# Shaping a minibinder for a DUF3168 protein

A phenylalanine on one strand of the target lies against both the sheet and a helix of a 66-residue minibinder. The target is a DUF3168 domain-containing protein from the Telluria group.

Target sequence: MTDPIINIRDALEEALASVDPAIDIVHQGEGYEPLPDRPYCEAYLLPGQPNNATVGAGFYQEQGIFQVTLKYPDGIGTLECATRAGLLRALFKRGATFSSGGVDVQIDRTPELSAGSSEDGHWRQDVRIRWHADIFT

Starting binder: QNYYIILLRDGDAFLVPASEAEEFARRHDVLAEVYKERNPNEPDTEPYLQSQAEQLSRKSKAHLAQ

Folding the sequences together gives this model.
């Protein structure tokens, strides 16, 4: 029996991996050796406190943030990173639904973009994707 | 305007303004209350949240039928 958080992670990471053109994805807790000329992104699932005051058993709503940190080589301008961010915002638009293991994950709002910054030879910009999943027990 | 989506034990779900949620909960057999904060960056928040309540009700009723 799989914890719903695992299914939520799988649904969101599978959706991220479907974006064309592909980009290297570093999943939470994995190692990666960045190359100076190669774009990549990091994926973080940040679950929050479930989104309900329940009177009893039978239902709860998981919610949180799926953060995609884009890393693009410095020195080439920011257009490619911004273009990728646009693809993510279109994929993860409000109301979009992604499923895994019988768990449906739905996007709650247009993904938020952080201010960009340079970090270790890459331009960094975060895409913050708010989601929820309704869990019936 | 902030809302709750309130799920009843019979599988009905309703979008309820936050100011009315306490009275609503006293009158109904509530299973869960899901708070929905106003989203200033999205248009048509109330119609969207209404569709979310309807979706939750459909999911709940499908679950109860199993």
């Amino acid at each position: 029996m799989t914890d719903p958080i695992i299914n939520i992670r799988d649904a969101l990471e599978e959706a991220l991996a479907s974006v064309d053109p592909a980009i290297d994805i570093v999943h939470q807790g994995e190692g990666y050796e960045p190359l100076p000329d190669r774009p990549y992104c990091e994926a973080y699932l940040l679950p929050g406190q479930p989104n309900n005051a329940t009177v009893g058993a039978g239902f709860y709503q998981e919610q949180g943030i799926f953060q995609v940190t884009l890393k693009y080589p410095d020195g080439i301008g920011t257009l490619e990173c911004a273009t990728r961010a646009g693809l993510l915002r279109a994929l993860f638009k409000r109301g979009a639904t992604f499923s895994s293991g019988g768990v449906d994950v739905q996007i709650d709002r247009t993904p938020e973009l952080s201010a960009g910054s340079s970090e270790d030879g890459h331009w960094r910009q975060d895409v913050r994707i708010r989601w929820h999943a309704d869990i019936f027990t | 305007q902030n809302y709750y989506i309130i799920l009843l034990r019979d599988g009905d779900a309703f979008l309820v303004p936050a100011s009315e949620a306490e009275e609503f909960a006293r009158r109904h057999d509530v299973l869960a209350e899901v708070y929905k904060e106003r989203n200033p960056n999205e248009p048509d928040t109330e119609p969207y949240l209404q569709s979310q309540a309807e979706q939750l009700s459909r999911k709940s009723k499908a679950h109860l039928a199993q």

All structures and binding outcomes here are computed, not measured. Each variant is compared with the template, the best design so far. Swaps are always in the binder.

## 1. Lys36→Ser/Tyr48→Asp

Lys36 grazes target Gln61, and Tyr48 rests against target Arg94. How do serine and aspartate fare there?

The variant ranks far worse. Asp48 forms a salt bridge with Arg94, but Ser36 has no steady partner and the binder's loop loses its Arg94 contacts. Charge may be a poor substitute for the ring.

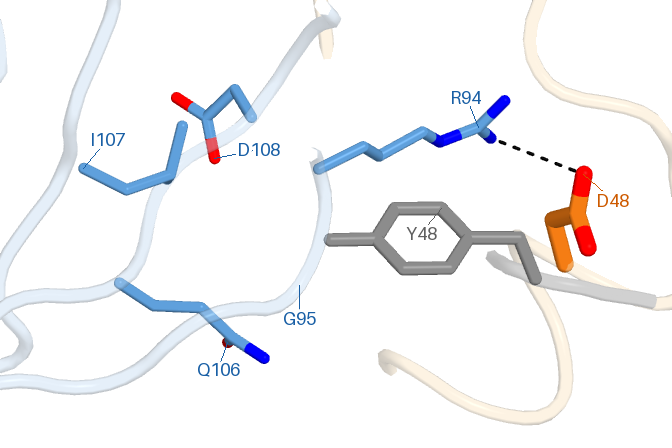
Tyr48→Asp near target Arg94 and Asp108, with the old side chain gray, the new orange and target residues blue. The close-ups each come from a single predicted structure, whose polar contacts are dashed; the discussion ignores those that don't recur across predictions.

## 2. Glu42→Gly/Tyr48→Val

Glu42 hydrogen-bonds to target Thr110 and, like Tyr48, touches target Arg94. What happens when both shrink?

The result ranks far worse. Neither new residue holds a steady contact, which probably loosens this end of the interface.

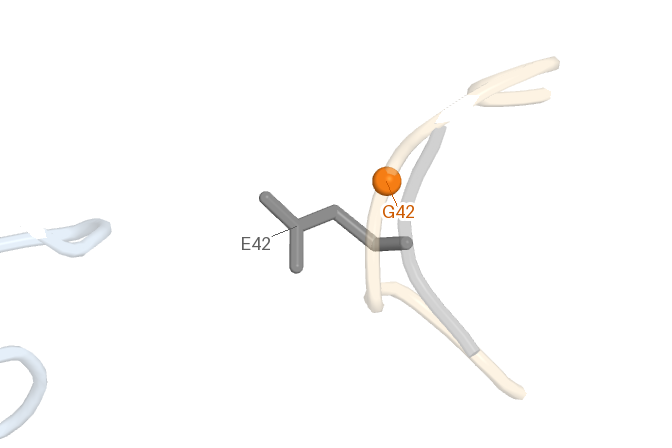
Glu42→Gly, with the old binder overlaid on the new pose.

## 3. Lys36→Phe/Gln55→Arg

Lys36 and Gln55 only brush target Gln61 and Gln106, respectively. What do larger side chains bring?

They rank far worse. Phe36 finds no steady partner, while Arg55 hydrogen-bonds to Gln106 and pairs with target Asp134. These contacts do not explain the drop.

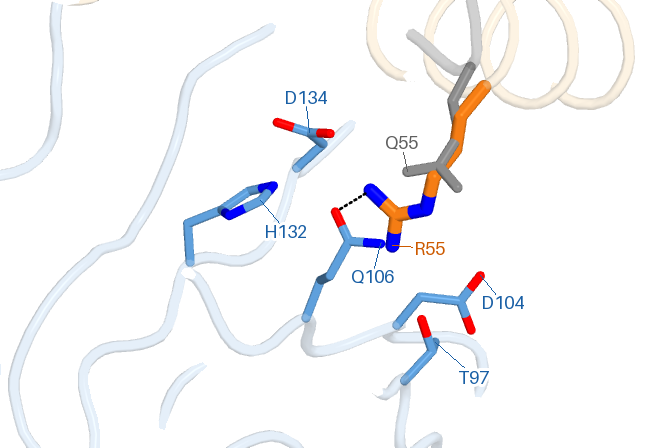
Gln55→Arg near target Gln106 and Asp134.

## 4. Pro43→Leu/Asp44→Glu

Pro43's backbone hydrogen-bonds to target Arg94, which Asp44 skims. How does this loop take two swaps?

The design ranks worse. Leu43 keeps the bond and binder Glu42 gains a salt bridge to Arg94, though Glu44 has no steady contact. Losing proline's rigidity may be the cost.

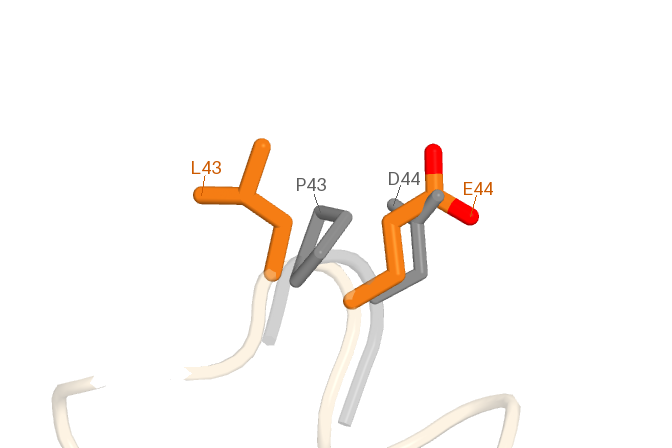
Pro43→Leu/Asp44→Glu in the binder.

## 5. Tyr48→Glu/Gln52→Thr

Tyr48 leans on target Arg94, and Gln52 hydrogen-bonds to target Gln106. Can glutamate and threonine stand in?

This pair ranks far worse. Glu48 forms a salt bridge with Arg94, while Thr52 loses the hydrogen bond. Again, an acid seems not to repay what is removed.

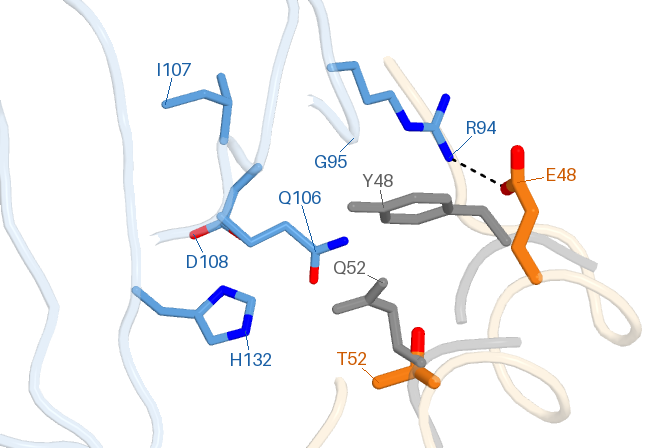
Tyr48→Glu/Gln52→Thr near target Arg94 and Gln106.

## 6. Glu33→Tyr/Gln55→Arg

Glu33 lightly touches target Asn51 and Asn52, as Gln55 does target Gln106. Where do tyrosine and arginine leave the design?

It ranks far worse. Tyr33 only grazes the target, and Arg55 again engages target Gln106 and Asp134. The binder loop's contacts shift, but the cause is unclear; Arg55 is never tried alone.

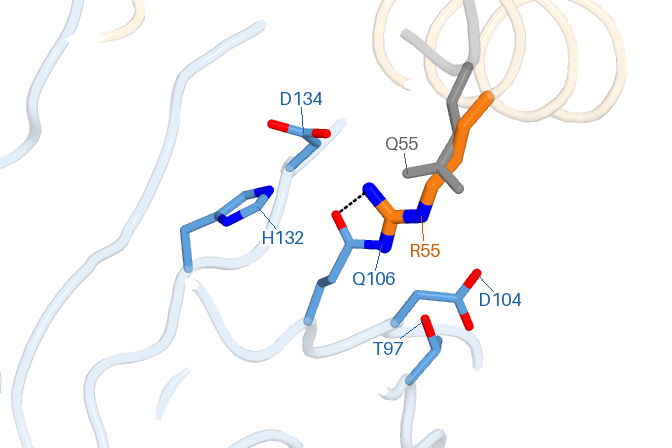
Gln55→Arg beside target Gln106, His132 and Asp134.

## 7. Leu31→Ala/Gln52→Arg

Leu31 sits against target Phe59, and Gln52 bonds to target Gln106. What follows from shortening one and lengthening the other?

The variant ranks far worse, and its placement on the target is uncertain. Lost hydrophobic packing or crowding by arginine could be responsible.

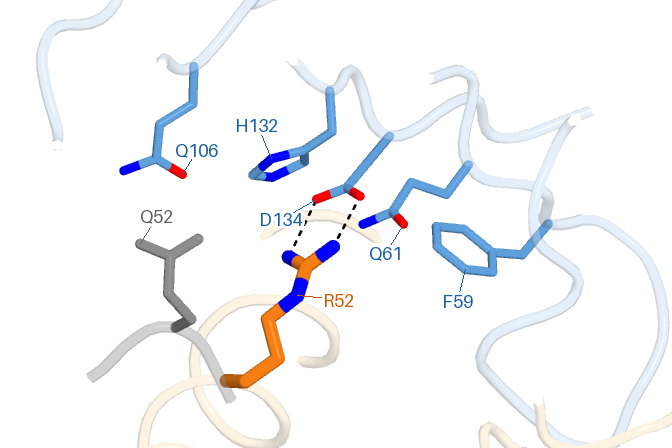
Gln52→Arg near target Gln106 and His132.

## 8. Glu33→Leu/Val34→Leu

Glu33 skims target Asn51 and Asn52, while Val34 rests on Asn51. How do two leucines compare?

They rank better, and this variant becomes the template. Leu33 makes a backbone-to-backbone hydrogen bond with target Ala53, and Leu34 reaches target Asn52, Phe59 and Gln61. Together they probably seat the binder's third strand more snugly and bury more nonpolar surface.

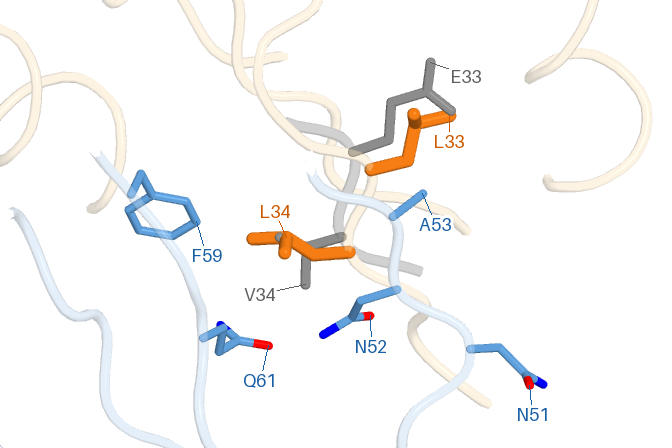
Glu33→Leu/Val34→Leu near target Ala53, Phe59 and Gln61.

## 9. Leu7→Ile/Leu31→Ile

Both leucines touch target Phe59, and Leu31 also pairs with the backbone of target Val55. Does moving the side-chain branch matter?

The isoleucines rank far worse. Ile7 still meets Phe59; Ile31 bonds to the backbone of target Val55 and Gly56 but loses its packing. Branching nearer the backbone may fit poorly here.

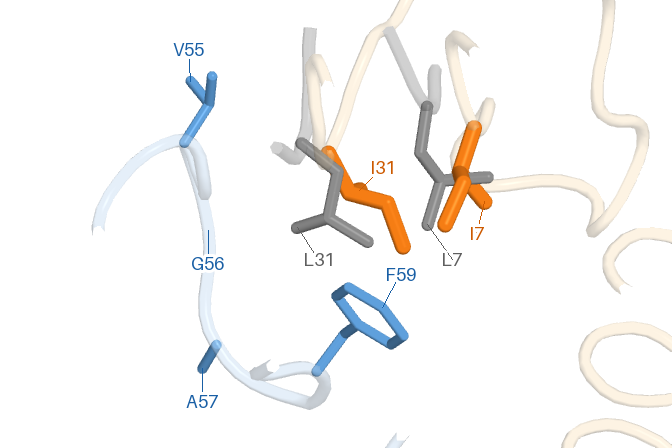
Leu7→Ile/Leu31→Ile near target Val55, Gly56 and Phe59.

## 10. Asp44→Gly/Gln52→Asn

Asp44 brushes target Arg94, and Gln52 hydrogen-bonds to target Gln106. What does trimming both do?

The design ranks better and is the new template. Gly44 still brushes Arg94, binder Asn52 keeps the bond, and binder Tyr48 gains hydrogen bonds to target Gln106 and Asp108. The shorter amide, the freer loop or both may let the tyrosine settle.

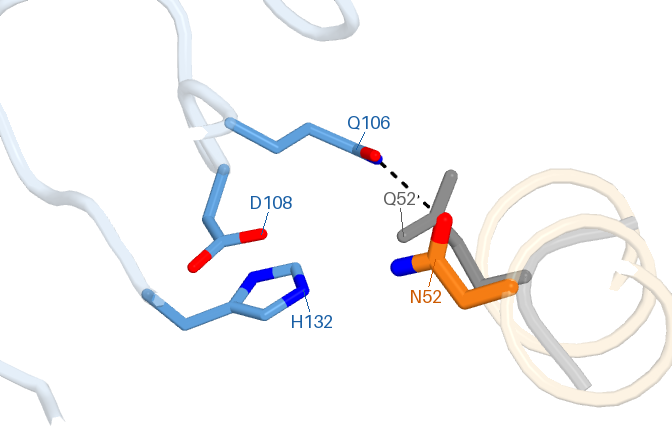
Gln52→Asn near target Gln106, Asp108 and His132.

## 11. Leu33→His/Pro43→Asp

Leu33 packs against target Ala53 and pairs with its backbone; Pro43's backbone bonds to target Arg94. How do polar replacements fare?

They rank worse. Asp43 keeps its bond, but His33 trades Ala53 for a hydrogen bond from its own backbone to target Asn52. Poorer strand pairing or the missing proline may account for this.

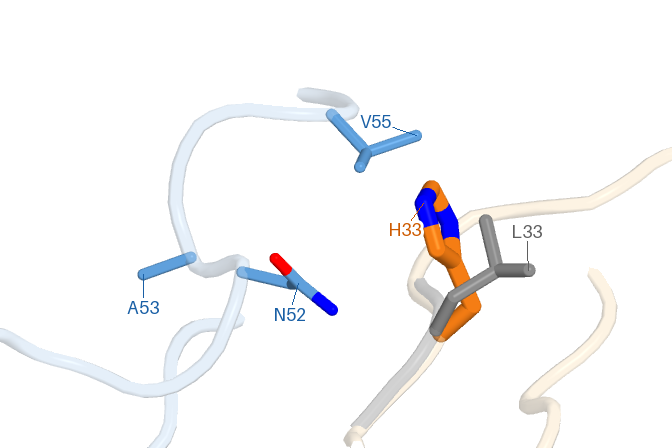
Leu33→His near target Asn52, Ala53 and Val55.

## 12. Leu34→Ala/Tyr48→Phe

Leu34 contacts target Asn51, Phe59 and Gln61, while Tyr48 hydrogen-bonds to target Gln106, Ile107 and Asp108. What if both are pared back?

The variant ranks worse. Ala34 hardly reaches the target, and Phe48 keeps ring packing but lacks the hydroxyl for those bonds. Either loss could contribute.

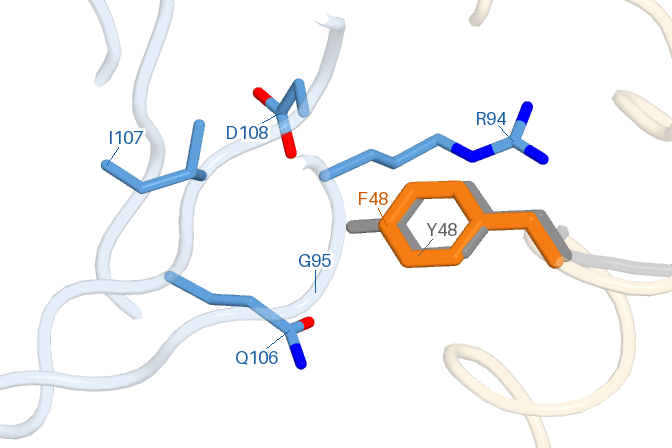
Tyr48→Phe near target Arg94, Gln106 and Asp108.

## 13. Leu31→His/Ser60→Tyr

Leu31 pairs with the backbone of target Val55 and Gly56, and Ser60 touches target Phe136. Do rings suit these positions?

Together they rank far worse. Tyr60 stays on Phe136, but His31 keeps only the Val55 bond, and binder Leu7 loses target Phe59. Histidine may disturb this hydrophobic cluster.

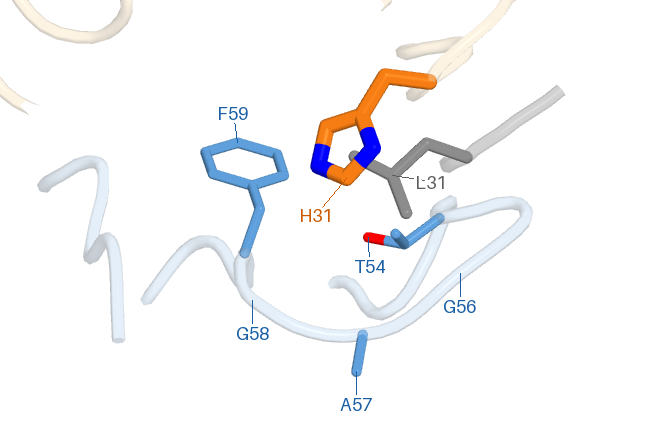
Leu31→His near target Gly56 and Phe59.

## 14. Leu31→Val/Asn52→Asp

Leu31 lies along target Val55 and Gly56, while binder Asn52 bonds to target Gln106. What comes of valine and aspartate?

The result ranks far worse. The binder shifts, Val31 makes only glancing contacts, and Asp52 pairs with target Arg94 instead. Lost backbone bonds plausibly outweigh the new salt bridge.

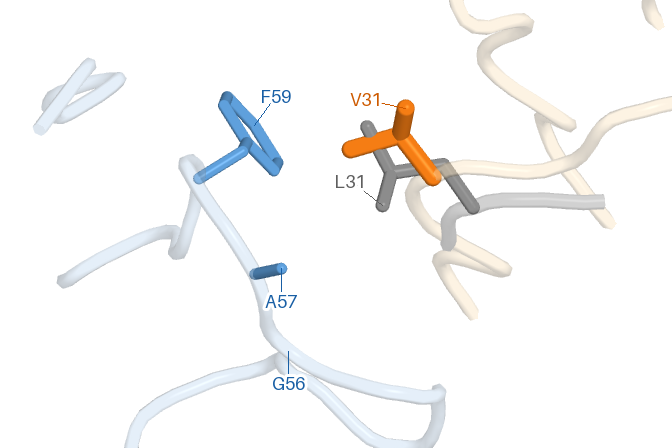
Leu31→Val near target Gly56, Ala57 and Phe59.

## 15. Leu7→Phe/Lys59→Arg

Leu7 touches target Phe59; binder Lys59 forms a salt bridge with target Asp134 and lies against target Phe136. How is extra bulk received?

This variant ranks far worse, with no reliable binding arrangement predicted. The added ring may crowd Phe59, though arginine could also contribute.

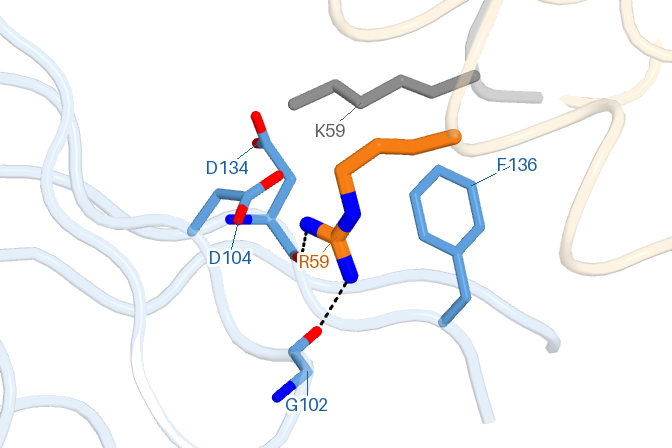
Lys59→Arg near target Asp104, Asp134 and Phe136.

## 16. Arg9→Asp/Tyr48→Leu

Arg9 grazes target Gly56, and Tyr48 covers target Arg94, Gly95 and Asp108. What do a reversed charge and an aliphatic side chain do?

They rank far worse, and the binder cannot be placed with confidence. Leucine lacks both ring and hydroxyl, a plausible cause that cannot be separated from the charge reversal.

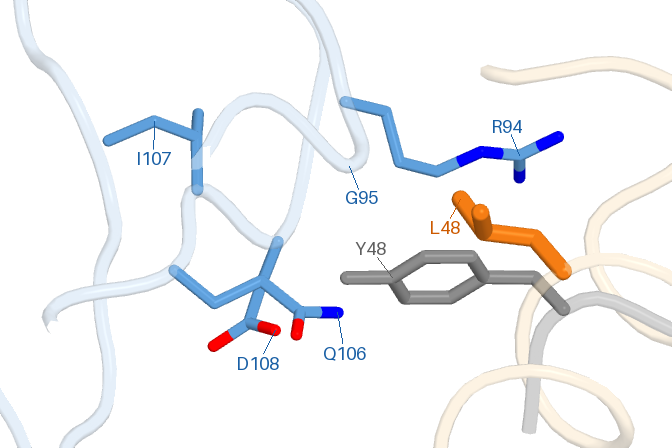
Tyr48→Leu, overlaid on the earlier design's pose, near target Arg94 and Asp108.

## 17. Ala32→Ser/Lys59→Arg

Ala32 rests on target Phe59, and binder Lys59 pairs with target Asp134. How do these conservative swaps compare?

The design ranks worse. Ser32 adds a hydrogen bond to target Asn52, and Arg59 adds a salt bridge to target Asp104. The gains leave the decline unexplained.

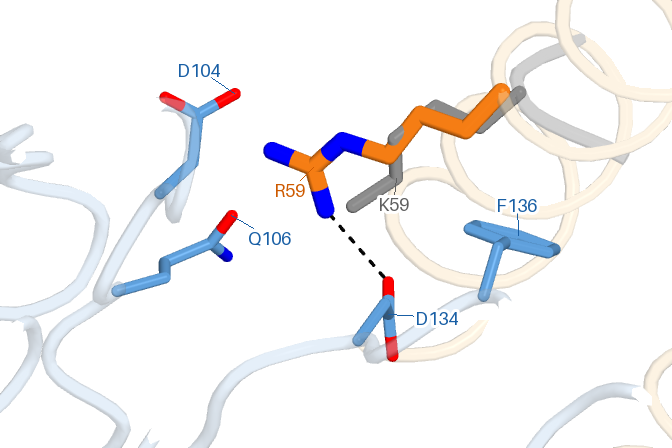
Lys59→Arg beside target Asp104, Gln106 and Asp134.

## What the target wants from a binder

The best design is variant 10, carrying Glu33→Leu/Val34→Leu/Asp44→Gly/Gln52→Asn. It ranks far better than the start, and its interface is predicted with confidence.

Final binder: QNYYIILLRDGDAFLVPASEAEEFARRHDVLALLYKERNPNEPGTEPYLQSNAEQLSRKSKAHLAQ

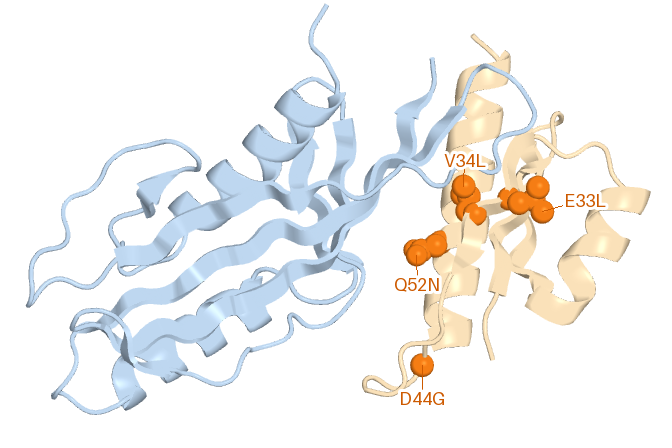
The final complex, with the target pale blue, the binder pale orange and side chains changed from the start as orange spheres.

Because swaps come in pairs, preferences at single positions are inferences. Around target Phe59 and the neighbouring loop, the predictions favor binder leucines at 7, 31, 33 and 34 and alanine at 32, with 31 and 33 pairing backbone to backbone with the target.

Near target Arg94 and Gln106, they favor tyrosine at binder position 48, offering both ring and hydroxyl, and a short amide at 52. In the binder's loop, Glu42 and Pro43 hold Arg94, with glycine following at 44. Along the binder's helix, Leu56, Lys59, Ser60 and His63 cover the patch around target Asp134 and Phe136.

The predictions disfavor replacing binder Leu31, Pro43 or Tyr48, and placing arginine at 52, 55 or 59. They also argue against giving up close packing or backbone hydrogen bonds for an extra salt bridge.